The target is the phage tail terminator protein from Zoogloea sp.

Target sequence: MIPDLPSVVTARLRAECAVLRDVGSAAGLDAVEDHLAAVPAAYVIPLAERPTEPPTAAQFSQLVDVAVGVVVVVSNASAYGERDISELVAVRRAVFAALLSWVPEGCLQGFAFGGGCLIKLSNNLLWWQDDFVTNYQEVL

Starting antibody Fv, with heavy (HC) and light (LC) chains each numbered sequentially: VH: QVQLQESGPGLVKPSQTLSLTCTVSGYFMDIIFYDNWIRQHPGKGLEWIGYITLWGDAVYNPSLKSRVTISRDTSKNQFSLKLSSVTAADTAVYYCARRVLFNNYWGQGTLVTVSS VL: DVVMTQSPLSLPVTLGQPASISCRSSQSDLWGLEPYSIEWFQQRPGQSPRLLIYGASNRASGVPDRFSGSGSGTDFTLKISRVEAEDVGVYYCYQSVLFLHTFGQGTKLEIK

Predicted structure:
Amino acid sequence: MIPDLPSVVTARLRAECAVLRDVGSAAGLDAVEDHLAAVPAAYVIPLAERPTEPPTAAQFSQLVDVAVGVVVVVSNASAYGERDISELVAVRRAVFAALLSWVPEGCLQGFAFGGGCLIKLSNNLLWWQDDFVTNYQEVL
Amino acid sequence: QVQLQESGPGLVKPSQTLSLTCTVSGYFMDIIFYDNWIRQHPGKGLEWIGYITLWGDAVYNPSLKSRVTISRDTSKNQFSLKLSSVTAADTAVYYCARRVLFNNYWGQGTLVTVSS
Amino acid sequence: DVVMTQSPLSLPVTLGQPASISCRSSQSDLWGLEPYSIEWFQQRPGQSPRLLIYGASNRASGVPDRFSGSGSGTDFTLKISRVEAEDVGVYYCYQSVLFLHTFGQGTKLEIK
């Protein structure tokens, strides 16, 4: 059974990350922009799946890597001409603490960090995406 | 396969602007990525220049920030590097690279020589 | 600014033997995110670099299992369990904490 990772991760972040004023899931970034009400916030989006190894003739299953993106949104504050990133760091630490080493229902391993990047800057908001990777067994 | 190819002049005169373009082609299934410029001086290691997000925001190496601009042309599936006021110290092989979830795709690199 | 320091810079290894490359970050405590942003790249002679390891310990697509990454805090290690002739090249650690991306100096692996 393929896990519903965006929903499972959303529930985990709501339970574990008190710093977040809002947590949800979305099909993509555009949907988040229209619904954003409070920060700091996190939104879970589905990303990609890939088999880690091709099945052999003797195998009836395969291991599938699966990823979600966690888009965090924080205030885009400046102090003395430099960007204050302390809230971004604190929120990202809370998300990492909630997800890394945690094994989601239906998965075989805890999440690993897959990389992160800036998504968007505005006058008021900083948008950052961190990607998290786990795997599950698929029966062929 | 996804392919990246650097293009631009191989010779640039001192004080001019180095301008390179990376063209991305081939089948690409990932929807989230960011695109990098990296250079390698002769006989030396790799130096990160900067990246541009899918949405067009750029982040630069602080040591180069005053001279570098990275931009994206989505309609041509291209991103570009401009490095102003070049000197001989900017002679290097320049790579473009696309970072995706499980991999990082690199161009073959292009040598840019800064010489009178 | 973050400095990534690799050791050794030159690594002659006998074919079939293990190899180990260390990488140390100068930025230790301010952000607490360095372990999760550590990557390793391989550059074979005459080729572009390729990603070996992301997130300190995860192999990229198509990377043989003789390559492994580990580490925490400011200290990270790339290991090759049994060096093969095709492993000749230069290995770079790399960090991407927030806005700062930095390569190490590189470690040249050669067969003795």

All structures and binding effects described here come from computed models of the complex, not from measurements.

The first candidate combines HC F28S with LC L98E and F99L, and is expected to hurt binding badly. In the starting design, LC L98 in CDR-L3 nestles among target I85, L88, R92 and W128, its neighbour F99 brushes the same area, and HC F28 has no steady contact. After the swaps, the antibody cannot be placed with confidence. Putting a carboxylate into that largely greasy patch is a plausible cause, though the three changes cannot be separated. The start remains the working design.

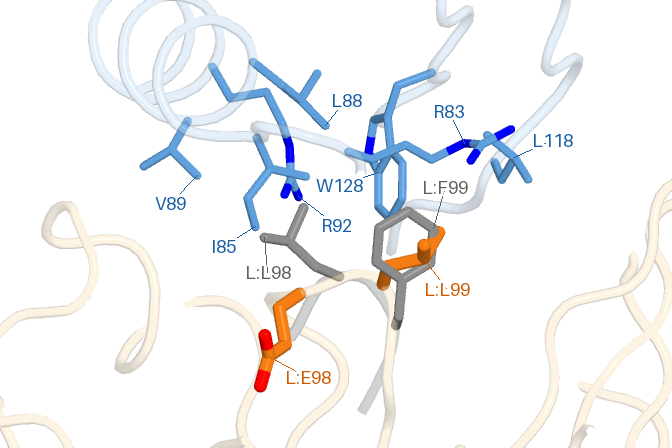
LC L98E and F99L near target I85, L88, R92 and W128, with old side chains in gray, new ones in orange and target residues in blue. These views use one predicted model apiece and draw its polar contacts as dashes; the description keeps to bonds found in a majority of the models.

LC Y54N, in the framework just before CDR-L2, is expected to hurt. The tyrosine lies against target G114, whereas asparagine only grazes F113. Glycine leaves a strand's backbone exposed, and a flat ring probably covers it better than a short amide can. The tyrosine stays.

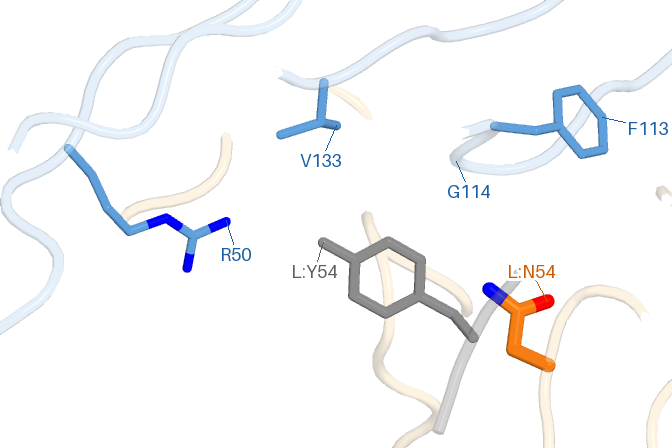
LC Y54N beside target F113, G114 and V133.

Pairing HC Y34L with HC T53Y is expected to hurt a great deal. These residues, in CDR-H1 and CDR-H2, rest on consecutive strand residues of the target, Y34 on C117 and T53 on L118. The variant has no reliable binding mode to inspect. A tyrosine may be too large for the threonine's space, but the leucine could also contribute, and neither is kept.

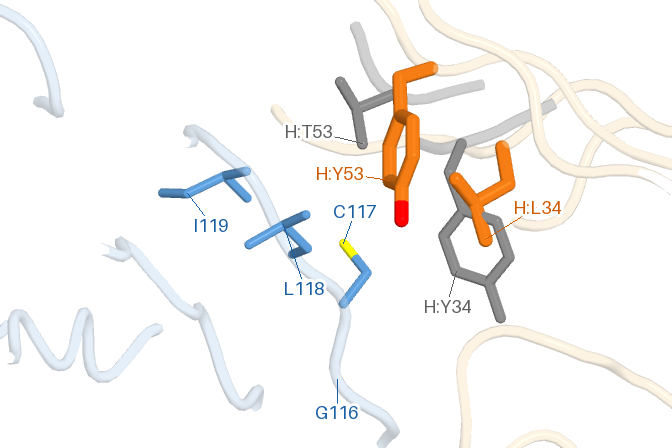
HC T53Y and Y34L along target C117, L118 and I119.

Next come HC Y34H, HC T53R and LC G55L, together also expected to hurt severely. Besides altering the contacts with target C117 and L118, they add a side chain to a CDR-L2 glycine that just reaches target F113. Again the model finds no convincing placement. Both substitutions at HC 53 have been much bulkier than threonine, which suggests limited room, although neither comes alone. The working design is unchanged.

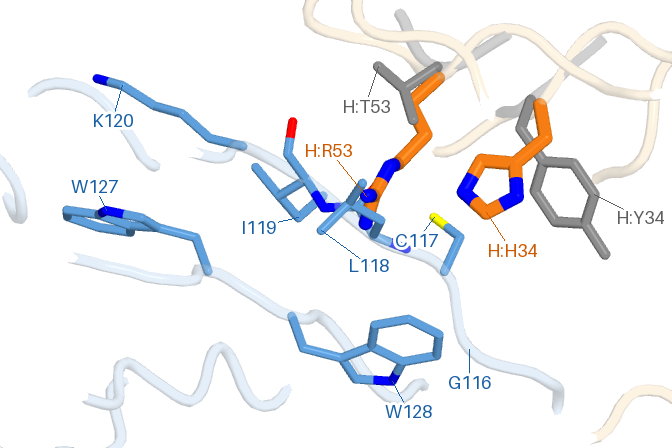
HC T53R and Y34H near target C117, L118 and K120, with the variant laid onto the earlier design's pose.

With LC Y36W and LC F99Q, the candidate is expected to hurt binding heavily. Y36 in CDR-L1 fits against a hydrophobic cluster made of target F96, L100 and F113, while F99 lightly touches R83, I85, L118 and W128. The new complex is too uncertain to assign contacts. The larger indole might crowd the cluster, or glutamine might suit the other patch poorly; both swaps are dropped.

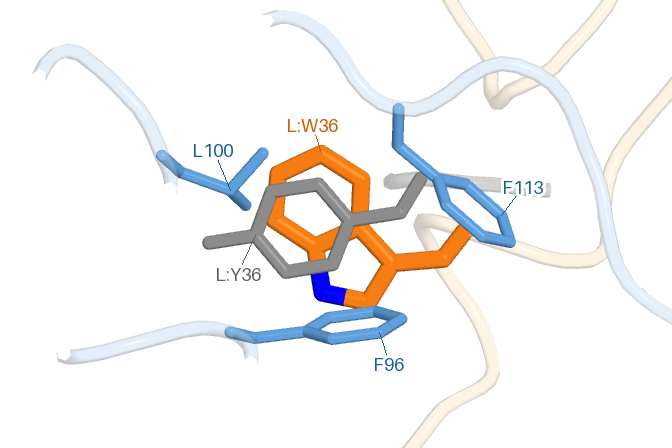
LC Y36W beside target F96, L100 and F113.

LC L33E, in CDR-L1, is expected to help. The leucine lies against R92, R93 and F96 on a target helix, yet the glutamate holds no steady contact, and LC Y36 loses its contact with F96. The contacts therefore do not explain the gain. An acid near two arginines could be electrostatically favourable, but that is only an inference. This candidate becomes the working design.

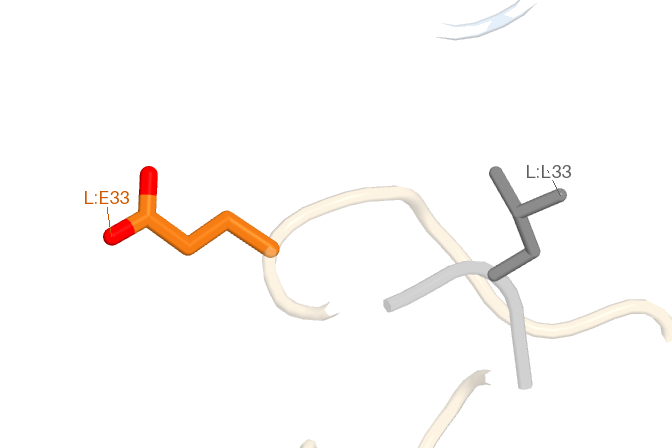
LC L33E, with the old binder laid onto the new pose and no target residue close enough to be drawn.

On that background, LC S96N in CDR-L3 is expected to hurt. Serine makes no lasting contact, and asparagine only skims target G116. Nearby, LC L98 gains contact with target L88, and LC F99 with I85, so the interface offers no clear reason for the decline. Serine is retained.

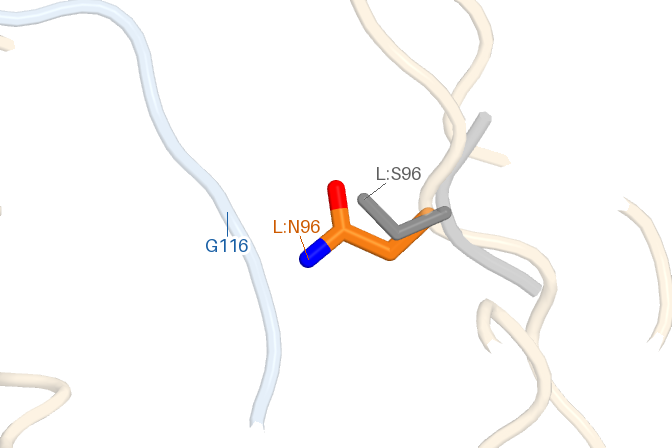
LC S96N next to target G116.

The combination of HC Y51S, HC L101F and LC P35N is expected to hurt greatly. HC Y51 in CDR-H2 both leans on target L118 and hydrogen-bonds to its backbone. HC L101 in CDR-H3 sits against target L47, A67 and D131, and LC P35 brushes F96. No trustworthy pose emerges after the swaps. Shortening the tyrosine, enlarging the leucine or loosening CDR-L1 could each be responsible, and none is carried forward.

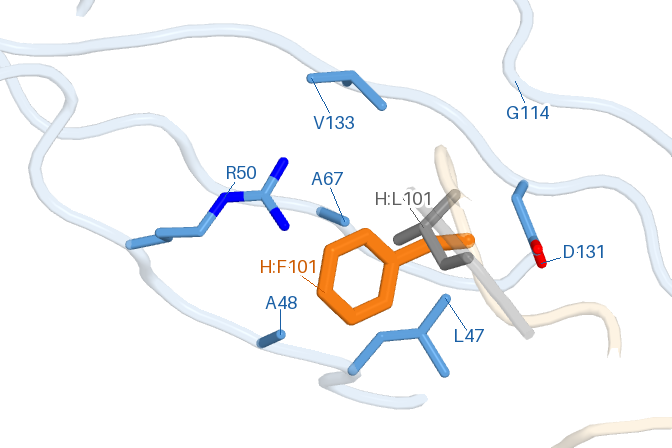
HC L101F among target L47, A48, A67 and D131.

A single swap in CDR-H2, HC D57A, is expected to hurt. Aspartate contacts target K120 and L121 and hydrogen-bonds to the L121 backbone; alanine contacts L118 instead, and HC T53 loses its own hold on L118. LC L30, W31 and L98 gain contacts on the target helix, but evidently not enough to compensate. The lost hydrogen bond, and perhaps the lost charge beside a lysine, probably matter, so D57 stays.

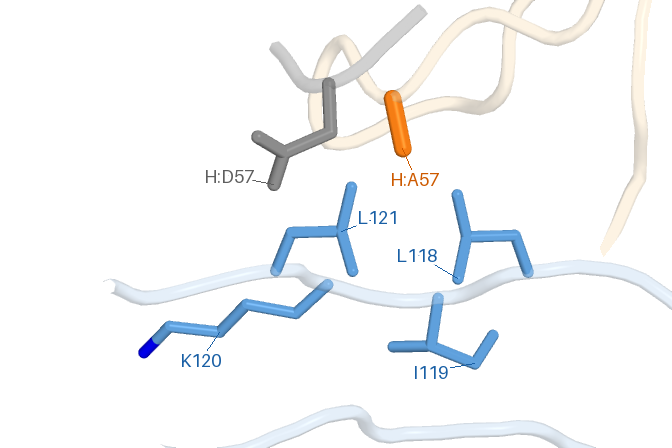
HC D57A beside target L118, K120 and L121.

Together, HC Y34P, HC W55F and LC N58R are expected to help. Proline keeps the contact with target C117, so tyrosine is not essential there, and phenylalanine meets the same L29, I119 and K120 as tryptophan. The visible change is in CDR-L2: asparagine hardly reaches target F113, whereas arginine lies against A112 and V133 and hydrogen-bonds to the backbones of G110 and V133. Its length and multiple donors suit exposed carbonyls, making it a likely contributor, though it is not isolated. All three enter the working design.

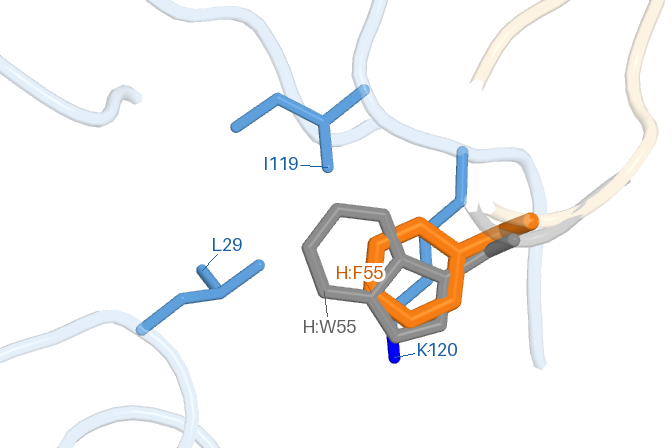
HC W55F against target L29, I119 and K120.

A candidate carrying HC F102H, LC R58I and LC L98F is expected to hurt by a wide margin. HC F102 in CDR-H3 spreads across target A48, R50, D65, A67 and V133, while histidine only grazes D65 and V133. Isoleucine cannot make the arginine's hydrogen bonds and scarcely reaches A112, and LC R59 and S61 lose their bonds to target R50. LC F98 actually sits more firmly on I85, L88 and W128 than leucine does. The losses on the sheet seem to outweigh that gain, and the set is discarded.

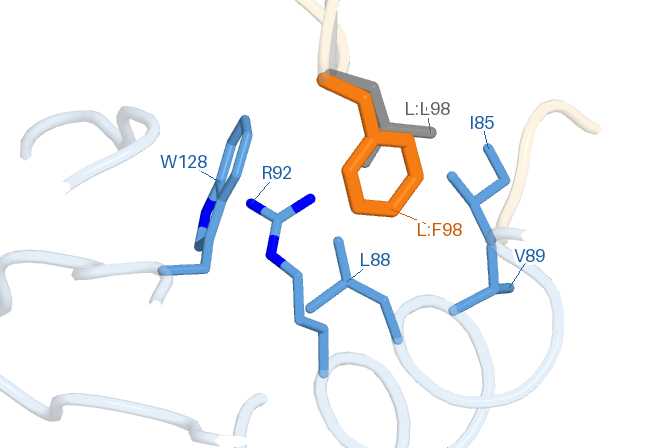
LC L98F among target I85, L88, R92 and W128.

HC Y51Q with LC P35L is expected to hurt. Tyrosine covers target C117 and L118 and bonds to the L118 backbone; glutamine loses that bond and touches both only lightly. Leucine gives up the proline's contact with target F96. The LC V97 backbone gains a hydrogen bond to R92, while that of LC R59 loses one to R50. Both original side chains appear useful and are kept, although their contributions cannot be told apart.

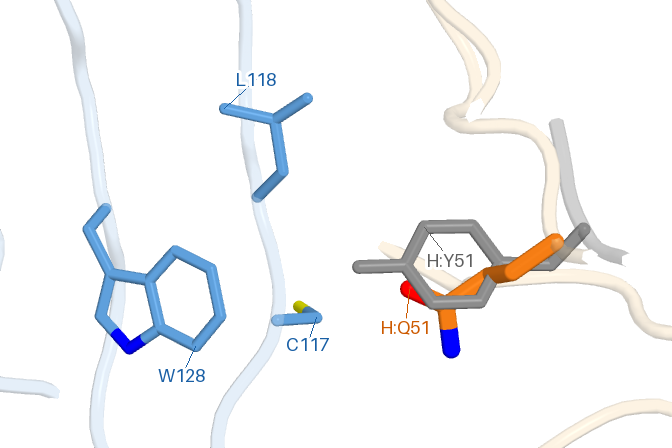
HC Y51Q near target C117, L118 and W128.

On its own, LC H101Y in CDR-L3 is expected to hurt sharply. Histidine has no steady target contact, whereas tyrosine hydrogen-bonds to the backbone of target G116. LC L98 also gains contact with I85, while LC R59 loses its backbone bond to R50. These changes hardly account for so large a drop; the bigger ring may disturb how the loops sit together. Histidine stays.

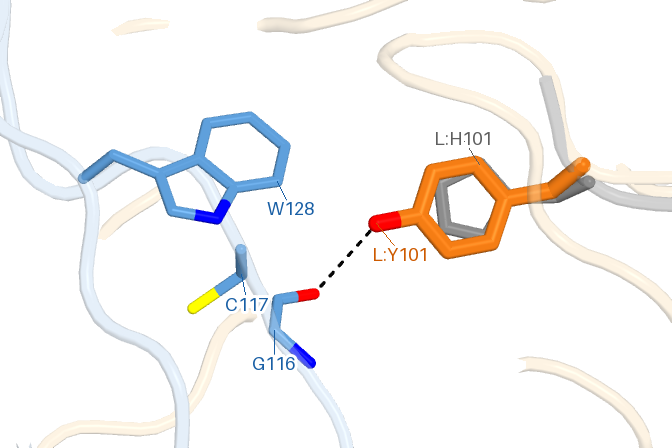
LC H101Y near target G116, C117 and W128.

HC F33Y and LC I38V together are expected to help. Phenylalanine in CDR-H1 makes no steady contact, but tyrosine rests against target D131 and hydrogen-bonds to it, a natural role for the added hydroxyl. Neither residue at LC 38 holds a target contact, though an indirect effect is possible. Elsewhere, the LC D29 and L30 backbones gain bonds to target R93 and LC E33 forms a salt bridge with R92, while HC I32 loses contact with L29. Both swaps are kept.

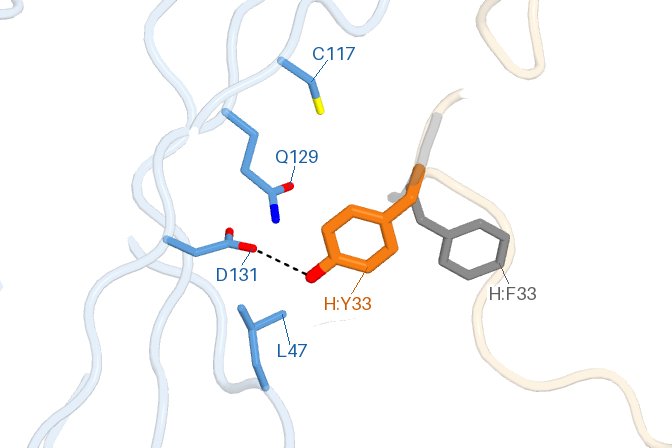
HC F33Y near target L47, Q129 and D131.

This last working design is the best overall, carrying HC F33Y, Y34P and W55F with LC L33E, I38V and N58R. It is predicted to bind far better than the start, with a confidently modelled interface.

Final sequence: VH: QVQLQESGPGLVKPSQTLSLTCTVSGYFMDIIYPDNWIRQHPGKGLEWIGYITLFGDAVYNPSLKSRVTISRDTSKNQFSLKLSSVTAADTAVYYCARRVLFNNYWGQGTLVTVSS VL: DVVMTQSPLSLPVTLGQPASISCRSSQSDLWGEEPYSVEWFQQRPGQSPRLLIYGASRRASGVPDRFSGSGSGTDFTLKISRVEAEDVGVYYCYQSVLFLHTFGQGTKLEIK

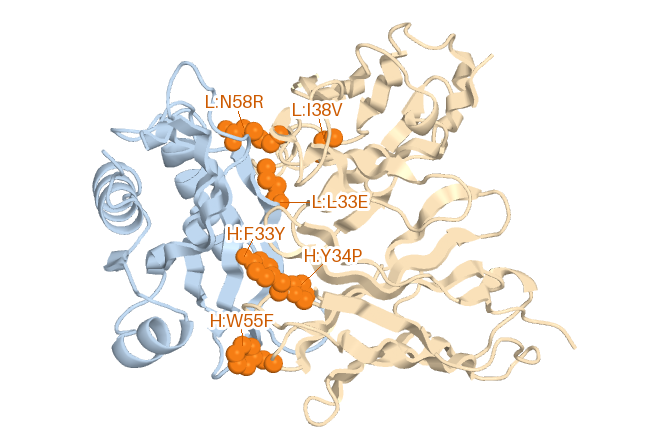
The whole final complex, with the target in pale blue, the binder in pale orange and side chains that differ from the start as orange spheres.

The predictions favour a binder that combines hydrogen bonds to the target's exposed backbone with well-fitted hydrophobic contacts. Along target C117 to L121, that means tyrosine at HC 51, a small threonine at HC 53, an aromatic at HC 55 and aspartate at HC 57. Across the neighbouring strands, they favour tyrosine at HC 33 for D131, leucine and phenylalanine at HC 101 and 102, tyrosine at LC 54 over G114, and arginines at HC 99 and LC 58 to reach backbone carbonyls. On the helical side, LC W31, Y36 and L98 cover the nonpolar surface, while glutamate at LC 33 and the CDR-L1 backbone meet target R92 and R93.

The clearest things to avoid, from single swaps, are trimming LC Y54 or HC D57 and enlarging LC S96 or H101, even when that adds a contact. Bulk at HC 53 and polar residues at LC 98 or 99 are also suspect, but only on the evidence of combined swaps.